# Designing an antibody Fv against a gamma-butyrobetaine hydroxylase-like N-terminal domain-containing protein

Target, from Nitrosomonadaceae: MQVKTISSNIPNGTLEILWNDGKRQLFTHAFLRTRCQCAHCKSYRLQGKATDVVSPQLRISGIHPAGMYGVQFIFNDGHDRGIYPWTYLRDLAP

Starting Fv, each chain numbered sequentially: VH: QVQLQQSGPELVKPGASVKISCKASGYNILLYNLSWVKQRPGEGPEWIGRIIPLINMISSTGKFKDKATLTADKSSNTAYIHLSSLTSEDSAVYFCARTNPYLSLDYWGQGTTLTVSS VL: DIQMTQSPASLSASVGEAVTITCRLSENVYNFLAWYQQKQGKSPQLLVYRASNLAEGVPSRFSGSGSGTQFSLKINSLQPEDFGTYYCQHVYHDILTFGGGTKLEIK

Modelled complex:
Amino acid sequence: MQVKTISSNIPNGTLEILWNDGKRQLFTHAFLRTRCQCAHCKSYRLQGKATDVVSPQLRISGIHPAGMYGVQFIFNDGHDRGIYPWTYLRDLAP
Amino acid sequence: QVQLQQSGPELVKPGASVKISCKASGYNILLYNLSWVKQRPGEGPEWIGRIIPLINMISSTGKFKDKATLTADKSSNTAYIHLSSLTSEDSAVYFCARTNPYLSLDYWGQGTTLTVSS
Amino acid sequence: DIQMTQSPASLSASVGEAVTITCRLSENVYNFLAWYQQKQGKSPQLLVYRASNLAEGVPSRFSGSGSGTQFSLKINSLQPEDFGTYYCQHVYHDILTFGGGTKLEIK
């Protein structure tokens, strides 16, 4: 189970992951923002609130590897602490 | 220690293509973005685009979409820029630069001078 | 489209003086702004990332400040090796853009 490609479509606000075994996932940037696992977002979620105040215009501003095991998404709302392990992304359903 | 070593200067005729290499040492190219930057004499730097080798992702400005092709070879820890249909406007120094998680260019290659002349 | 203005375009100063260079943007880029120094014939070198963090090995006489739409680079007590050209760089919608530059010359 390894990522083959990631494609980000800024105009549409979507991100596609193609896995080596042929699985395809399509996420919106907004959905990925709501699933951030940083300490702040995780704490907010444990208090029974989702991080779901998300503009339809929200976009990923940058993408960076997080070691060999995940990816960092940097969002245009200033949120830059989100690390997404590949196993987390693989199991994630919109 | 991180180093980016670029291939040597190129002198080419209009209409030709060129491939410039950027060999990384001191880190694995899969762990970072790598950017390419153009700088004409007397002008400021101009970002061409970046490649993220781990996820096979490329981003570039529309200006360079049909001009530049970015690739990487993880076995040799080397990134490449292929420039096609060269004109005198393409004469410049081309840099590779590592892009860190803060979207800044923290290590730069020494630059490769491309001269396009008839 | 986001607009960026770096000022001044050129600046003359003496060794030991302090100078400030500014970068203004028409859109909020939060703290996603960097500063670079370029000496003639050399590659640019990162000075400041995330608006105010000094890159490794950069002397403490350099400081960055600002957020949102206005940013500054200050150099206290100029040294001979500080003369050159300075660029800001922002990120907006996955595109990196450099400012027009500030040439810092010996008075």

Nothing here is measured: every structure and every effect on binding is a model's prediction.

## Light R50I

Q: What happens with R to I at light position 50?

A: Predicted binding weakens sharply. R50 forms a salt bridge with target D80, which isoleucine cannot supply, and the mutant has no reliable pose.

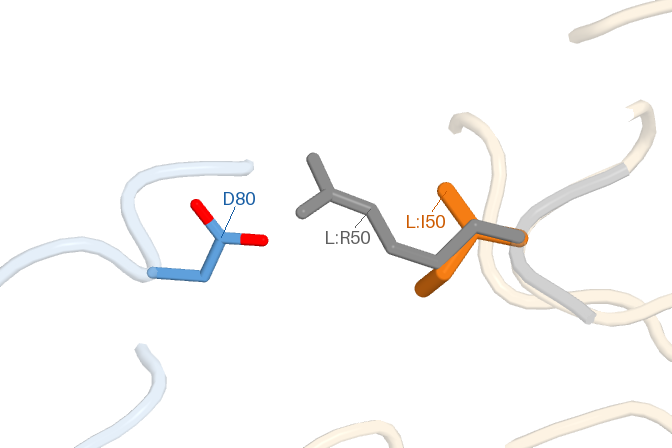
Light R50I near target D80, overlaid on the earlier pose, with the old side chain gray, the new orange and target residues blue. In every panel, a dashed line is a polar contact in that particular model; a bond that most other predictions lack is treated as absent in the text.

## Heavy L54Y, light D94G

Q: What about L to Y at heavy position 54 with D to G at light 94?

A: The pair is computed to be very unfavorable. L54 rests against target P65 and M68, while D94 hydrogen-bonds backbone to backbone with target S61. The mutant cannot be placed confidently; tyrosine's bulk or glycine's flexibility could be responsible.

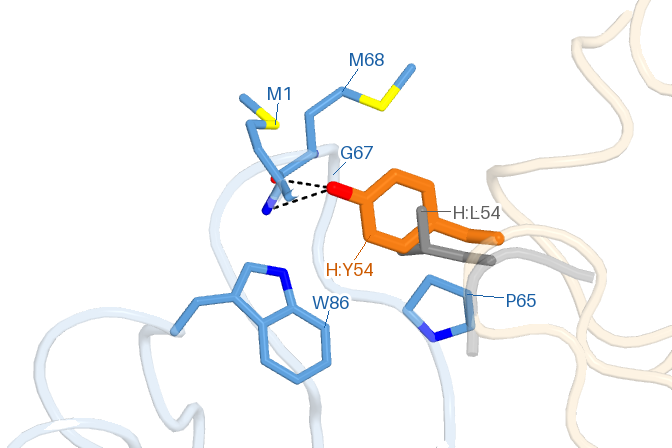
Heavy L54Y near target P65, M68 and W86.

## Heavy I55E, light Y30E

Q: How do I to E at heavy position 55 and Y to E at light 30 fare?

A: They are predicted to weaken binding greatly. I55 contacts hydrophobic target V3, I6 and W86, and Y30 lies against target D77 and G78. No dependable pose emerges. Charge plausibly suits neither the greasy patch nor the acidic loop.

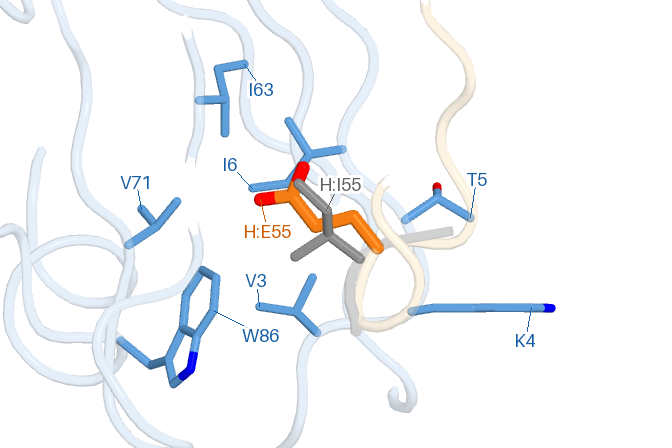
Heavy I55E overlaid on the earlier pose, near target V3, I6 and W86.

## Heavy Y102Q

Q: And Y to Q at heavy position 102?

A: This is predicted to strengthen binding, and the mutant becomes the current lead. Y102 has no stable contact; Q102 just grazes target D80. Light H93 gains target R59, while light F32 loses target D80. These shifts do not clearly explain the gain.

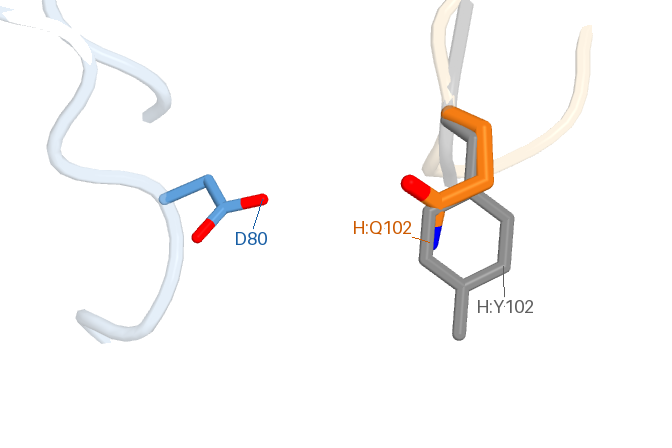
Heavy Y102Q near target D80.

## Heavy N56D

Q: Does N to D at heavy position 56 matter?

A: It is computed to be unfavorable. In the current lead, N56 hydrogen-bonds to the backbone of target K4. D56 holds no lasting contact, perhaps because its side chain cannot donate a hydrogen bond. Heavy L54 also loses target P65.

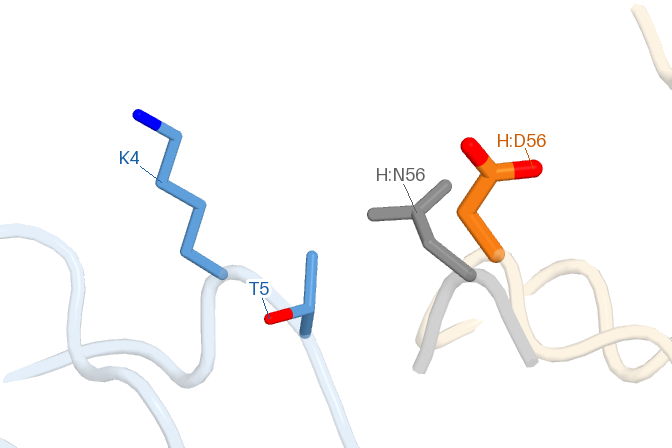
Heavy N56D near target K4 and T5.

## Heavy N56D, light H93S

Q: What if N to D at heavy position 56 comes with H to S at light 93?

A: Predicted binding is weaker than the current lead's. The contacts with target K4 and P65 disappear again. H93 touches target I10 and R59, whereas the shorter serine reaches only I10.

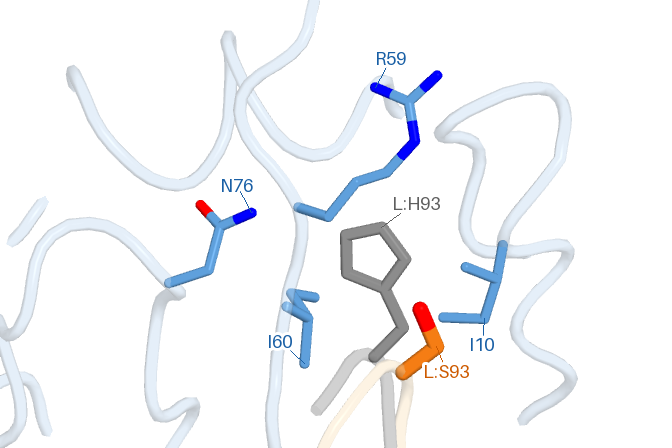
Light H93S near target I10 and R59.

## Heavy I52M, I55M

Q: What follows from I to M at both heavy positions 52 and 55?

A: The pair is predicted to weaken binding. Position 52 keeps target I63 and P65 and adds H64; position 55 keeps target V3 and W86 but drops I6. Heavy L54 loses target P65. Flexible methionine may fit less snugly than branched isoleucine.

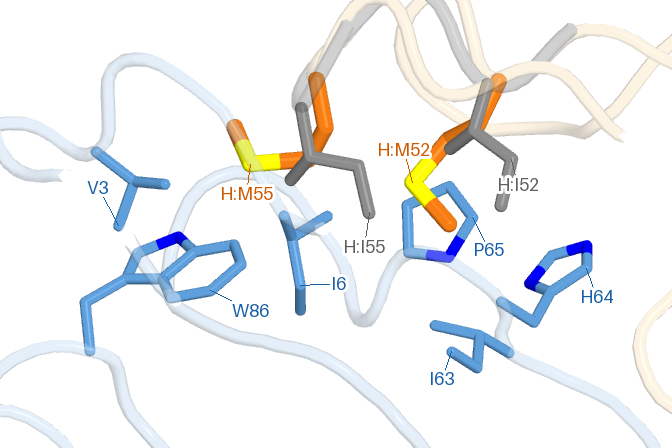
Heavy I52M and I55M near target I6, I63, P65 and W86.

## Heavy L54I

Q: How about L to I at heavy position 54?

A: The substitution is computed to be unfavorable. Both isomers touch target P65 and M68, so the contacts offer no explanation.

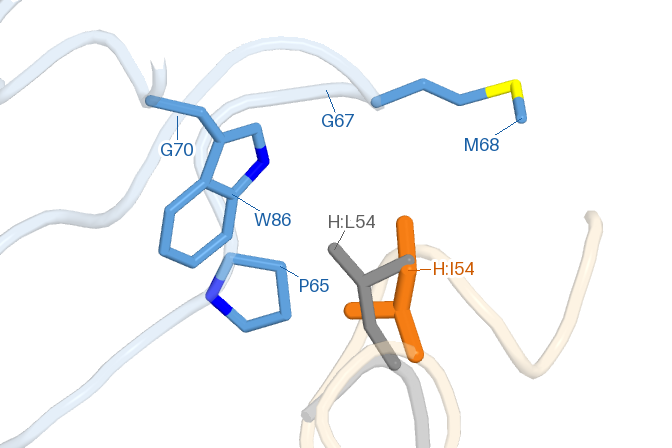
Heavy L54I near target P65 and M68.

## Heavy M57N, light Y30N

Q: What do M to N at heavy position 57 and Y to N at light 30 do?

A: Together they are predicted to strengthen binding, and both join Q102 in the current lead. Heavy 57 trades packing against target I6 and I63 for a hydrogen bond to the I6 backbone. Light 30 keeps target G78 and adds a bond to the D77 backbone. Light R50 gains a bond to the target G78 backbone, though heavy L54 loses target P65. Small neutral amides seem to suit exposed backbone, but neither substitution can be credited alone.

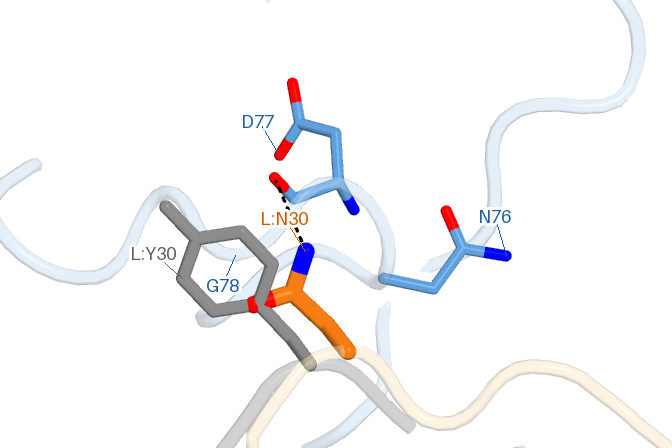
Light Y30N near target D77 and G78.

## Heavy N100S, P101L

Q: What about N to S at heavy position 100 with P to L at heavy 101?

A: Predicted binding falls steeply. Position 100 only brushes target H64 either way. L101 retains proline's contact with H64, adds a backbone hydrogen bond to it and reaches target Q72. These gains cannot explain the drop; losing proline's rigidity might.

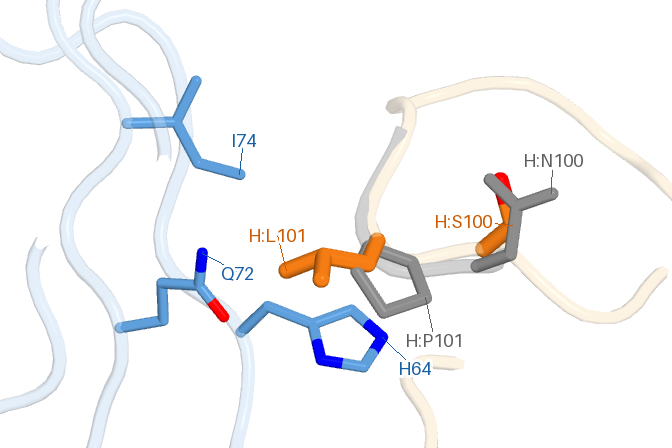
Heavy N100S and P101L near target H64 and Q72.

## Heavy R50V, L103H

Q: How do R to V at heavy position 50 and L to H at heavy 103 fare?

A: They are computed to be strongly unfavorable. Position 50 loses its faint contact with target I63. Position 103 keeps target S61 and I74 and hydrogen-bonds to S61, but loses G62. Heavy N33 gains a bond to target H64, while heavy Y32 and T99 lose their hold on it. Light N30's bond to target D77 also goes. These disruptions may outweigh the gains.

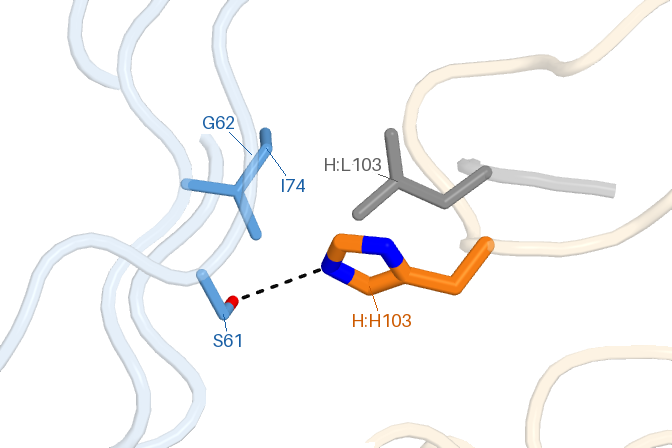
Heavy L103H near target S61, G62 and I74.

## Heavy I52L

Q: Does I to L at heavy position 52 make a difference?

A: It is predicted to weaken binding markedly. Leucine keeps target I63 and P65 and adds H64, as methionine does. Heavy I55 and N56 gain contacts with target I6 and T5, but heavy L30 loses target M68, and the bonds from heavy T99 to target H64 and light R50 to target G78 vanish. Isoleucine's shape may help seat the whole interface.

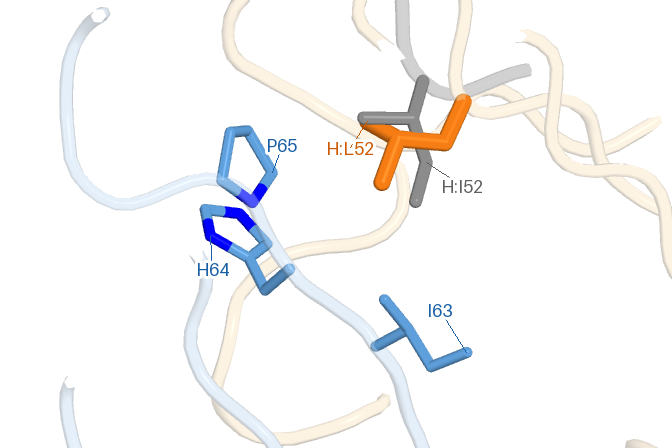
Heavy I52L near target I63, H64 and P65.

## Heavy L34M, light H93N

Q: And L to M at heavy position 34 with H to N at light 93?

A: Predicted binding is essentially unchanged, so the current lead stays. Position 34 has no persistent contact either way. Light 93 keeps target I10 and exchanges R59 for a backbone bond to S61. Heavy L54 regains target P65, but the bonds to the target D77 and G78 backbones go. Gains and losses may cancel.

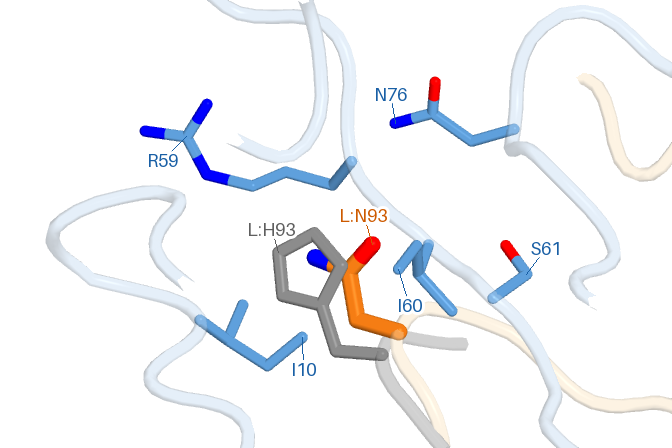
Light H93N near target I10, R59 and S61.

## Heavy Y32E, L54P

Q: What comes of Y to E at heavy position 32 with L to P at heavy 54?

A: The combination is computed to be unfavorable. Position 32 swaps packing against target H64 for a hydrogen bond, and position 54 touches target P65 instead of M68. Either lost contact could matter.

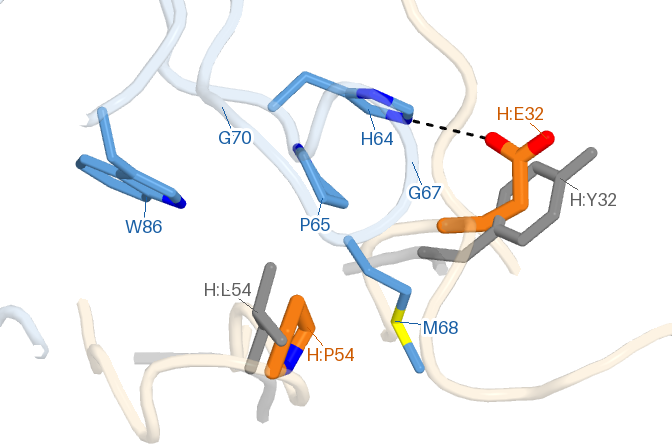
Heavy Y32E and L54P near target H64, P65 and M68.

## Heavy Y32L, R50L

Q: What about Y to L at heavy position 32 with R to L at heavy 50?

A: This mutant is predicted to weaken binding. Position 32 leaves target H64 and merely skims P65, while position 50 loses target I63. Heavy N33 and N100 replace T99 in bonding to target H64, and light D94 loses its bond to target S61. An aromatic ring may suit H64, though neither substitution is isolated.

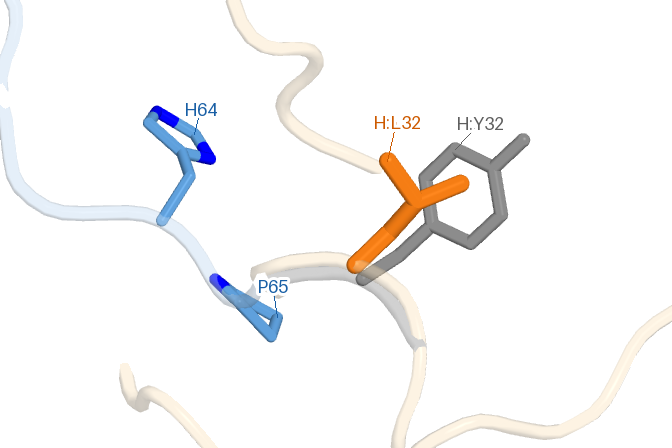
Heavy Y32L near target H64 and P65.

## What the target wants

The best design carries heavy Y102Q, heavy M57N and light Y30N, and is predicted to bind far more strongly than the start.

Its sequence: VH: QVQLQQSGPELVKPGASVKISCKASGYNILLYNLSWVKQRPGEGPEWIGRIIPLINNISSTGKFKDKATLTADKSSNTAYIHLSSLTSEDSAVYFCARTNPQLSLDYWGQGTTLTVSS VL: DIQMTQSPASLSASVGEAVTITCRLSENVNNFLAWYQQKQGKSPQLLVYRASNLAEGVPSRFSGSGSGTQFSLKINSLQPEDFGTYYCQHVYHDILTFGGGTKLEIK

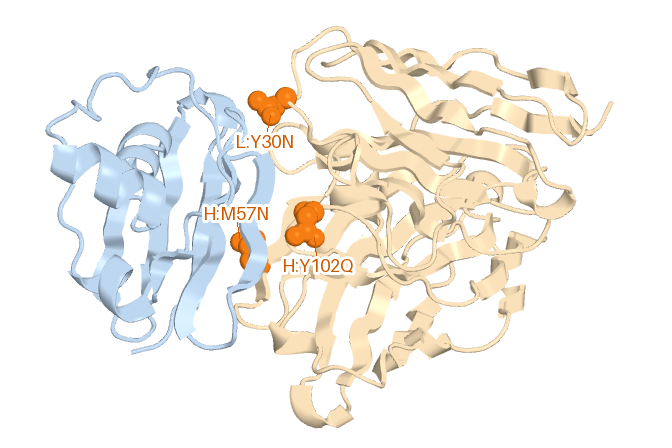
The final complex, with the target pale blue, the binder pale orange and changed side chains as orange spheres.

The predictions favor precisely shaped hydrophobic side chains on the heavy chain: I52 against target I63 and P65, L54 with L30 and L31 against target M68, I55 against target I6 and W86, and L103 against target I74. Heavy Y32, N33, T99 and P101 surround target H64.

Around this core they favor neutral amides: glutamine at heavy 102, and asparagines at heavy 56, heavy 57 and light 30, the last two bonding to the target backbone at I6 and D77. A positive charge at light 50 pairs with target D80, while light F32, H93 and D94 hold target I74, R59 and S61, respectively.

They disfavor removing light R50, placing aspartate at heavy 56, and even isomer swaps at heavy 52 and 54. Glutamate at heavy 32, heavy 55 or light 30 and leucine at heavy 101 are also suspect, though each appears only alongside another substitution.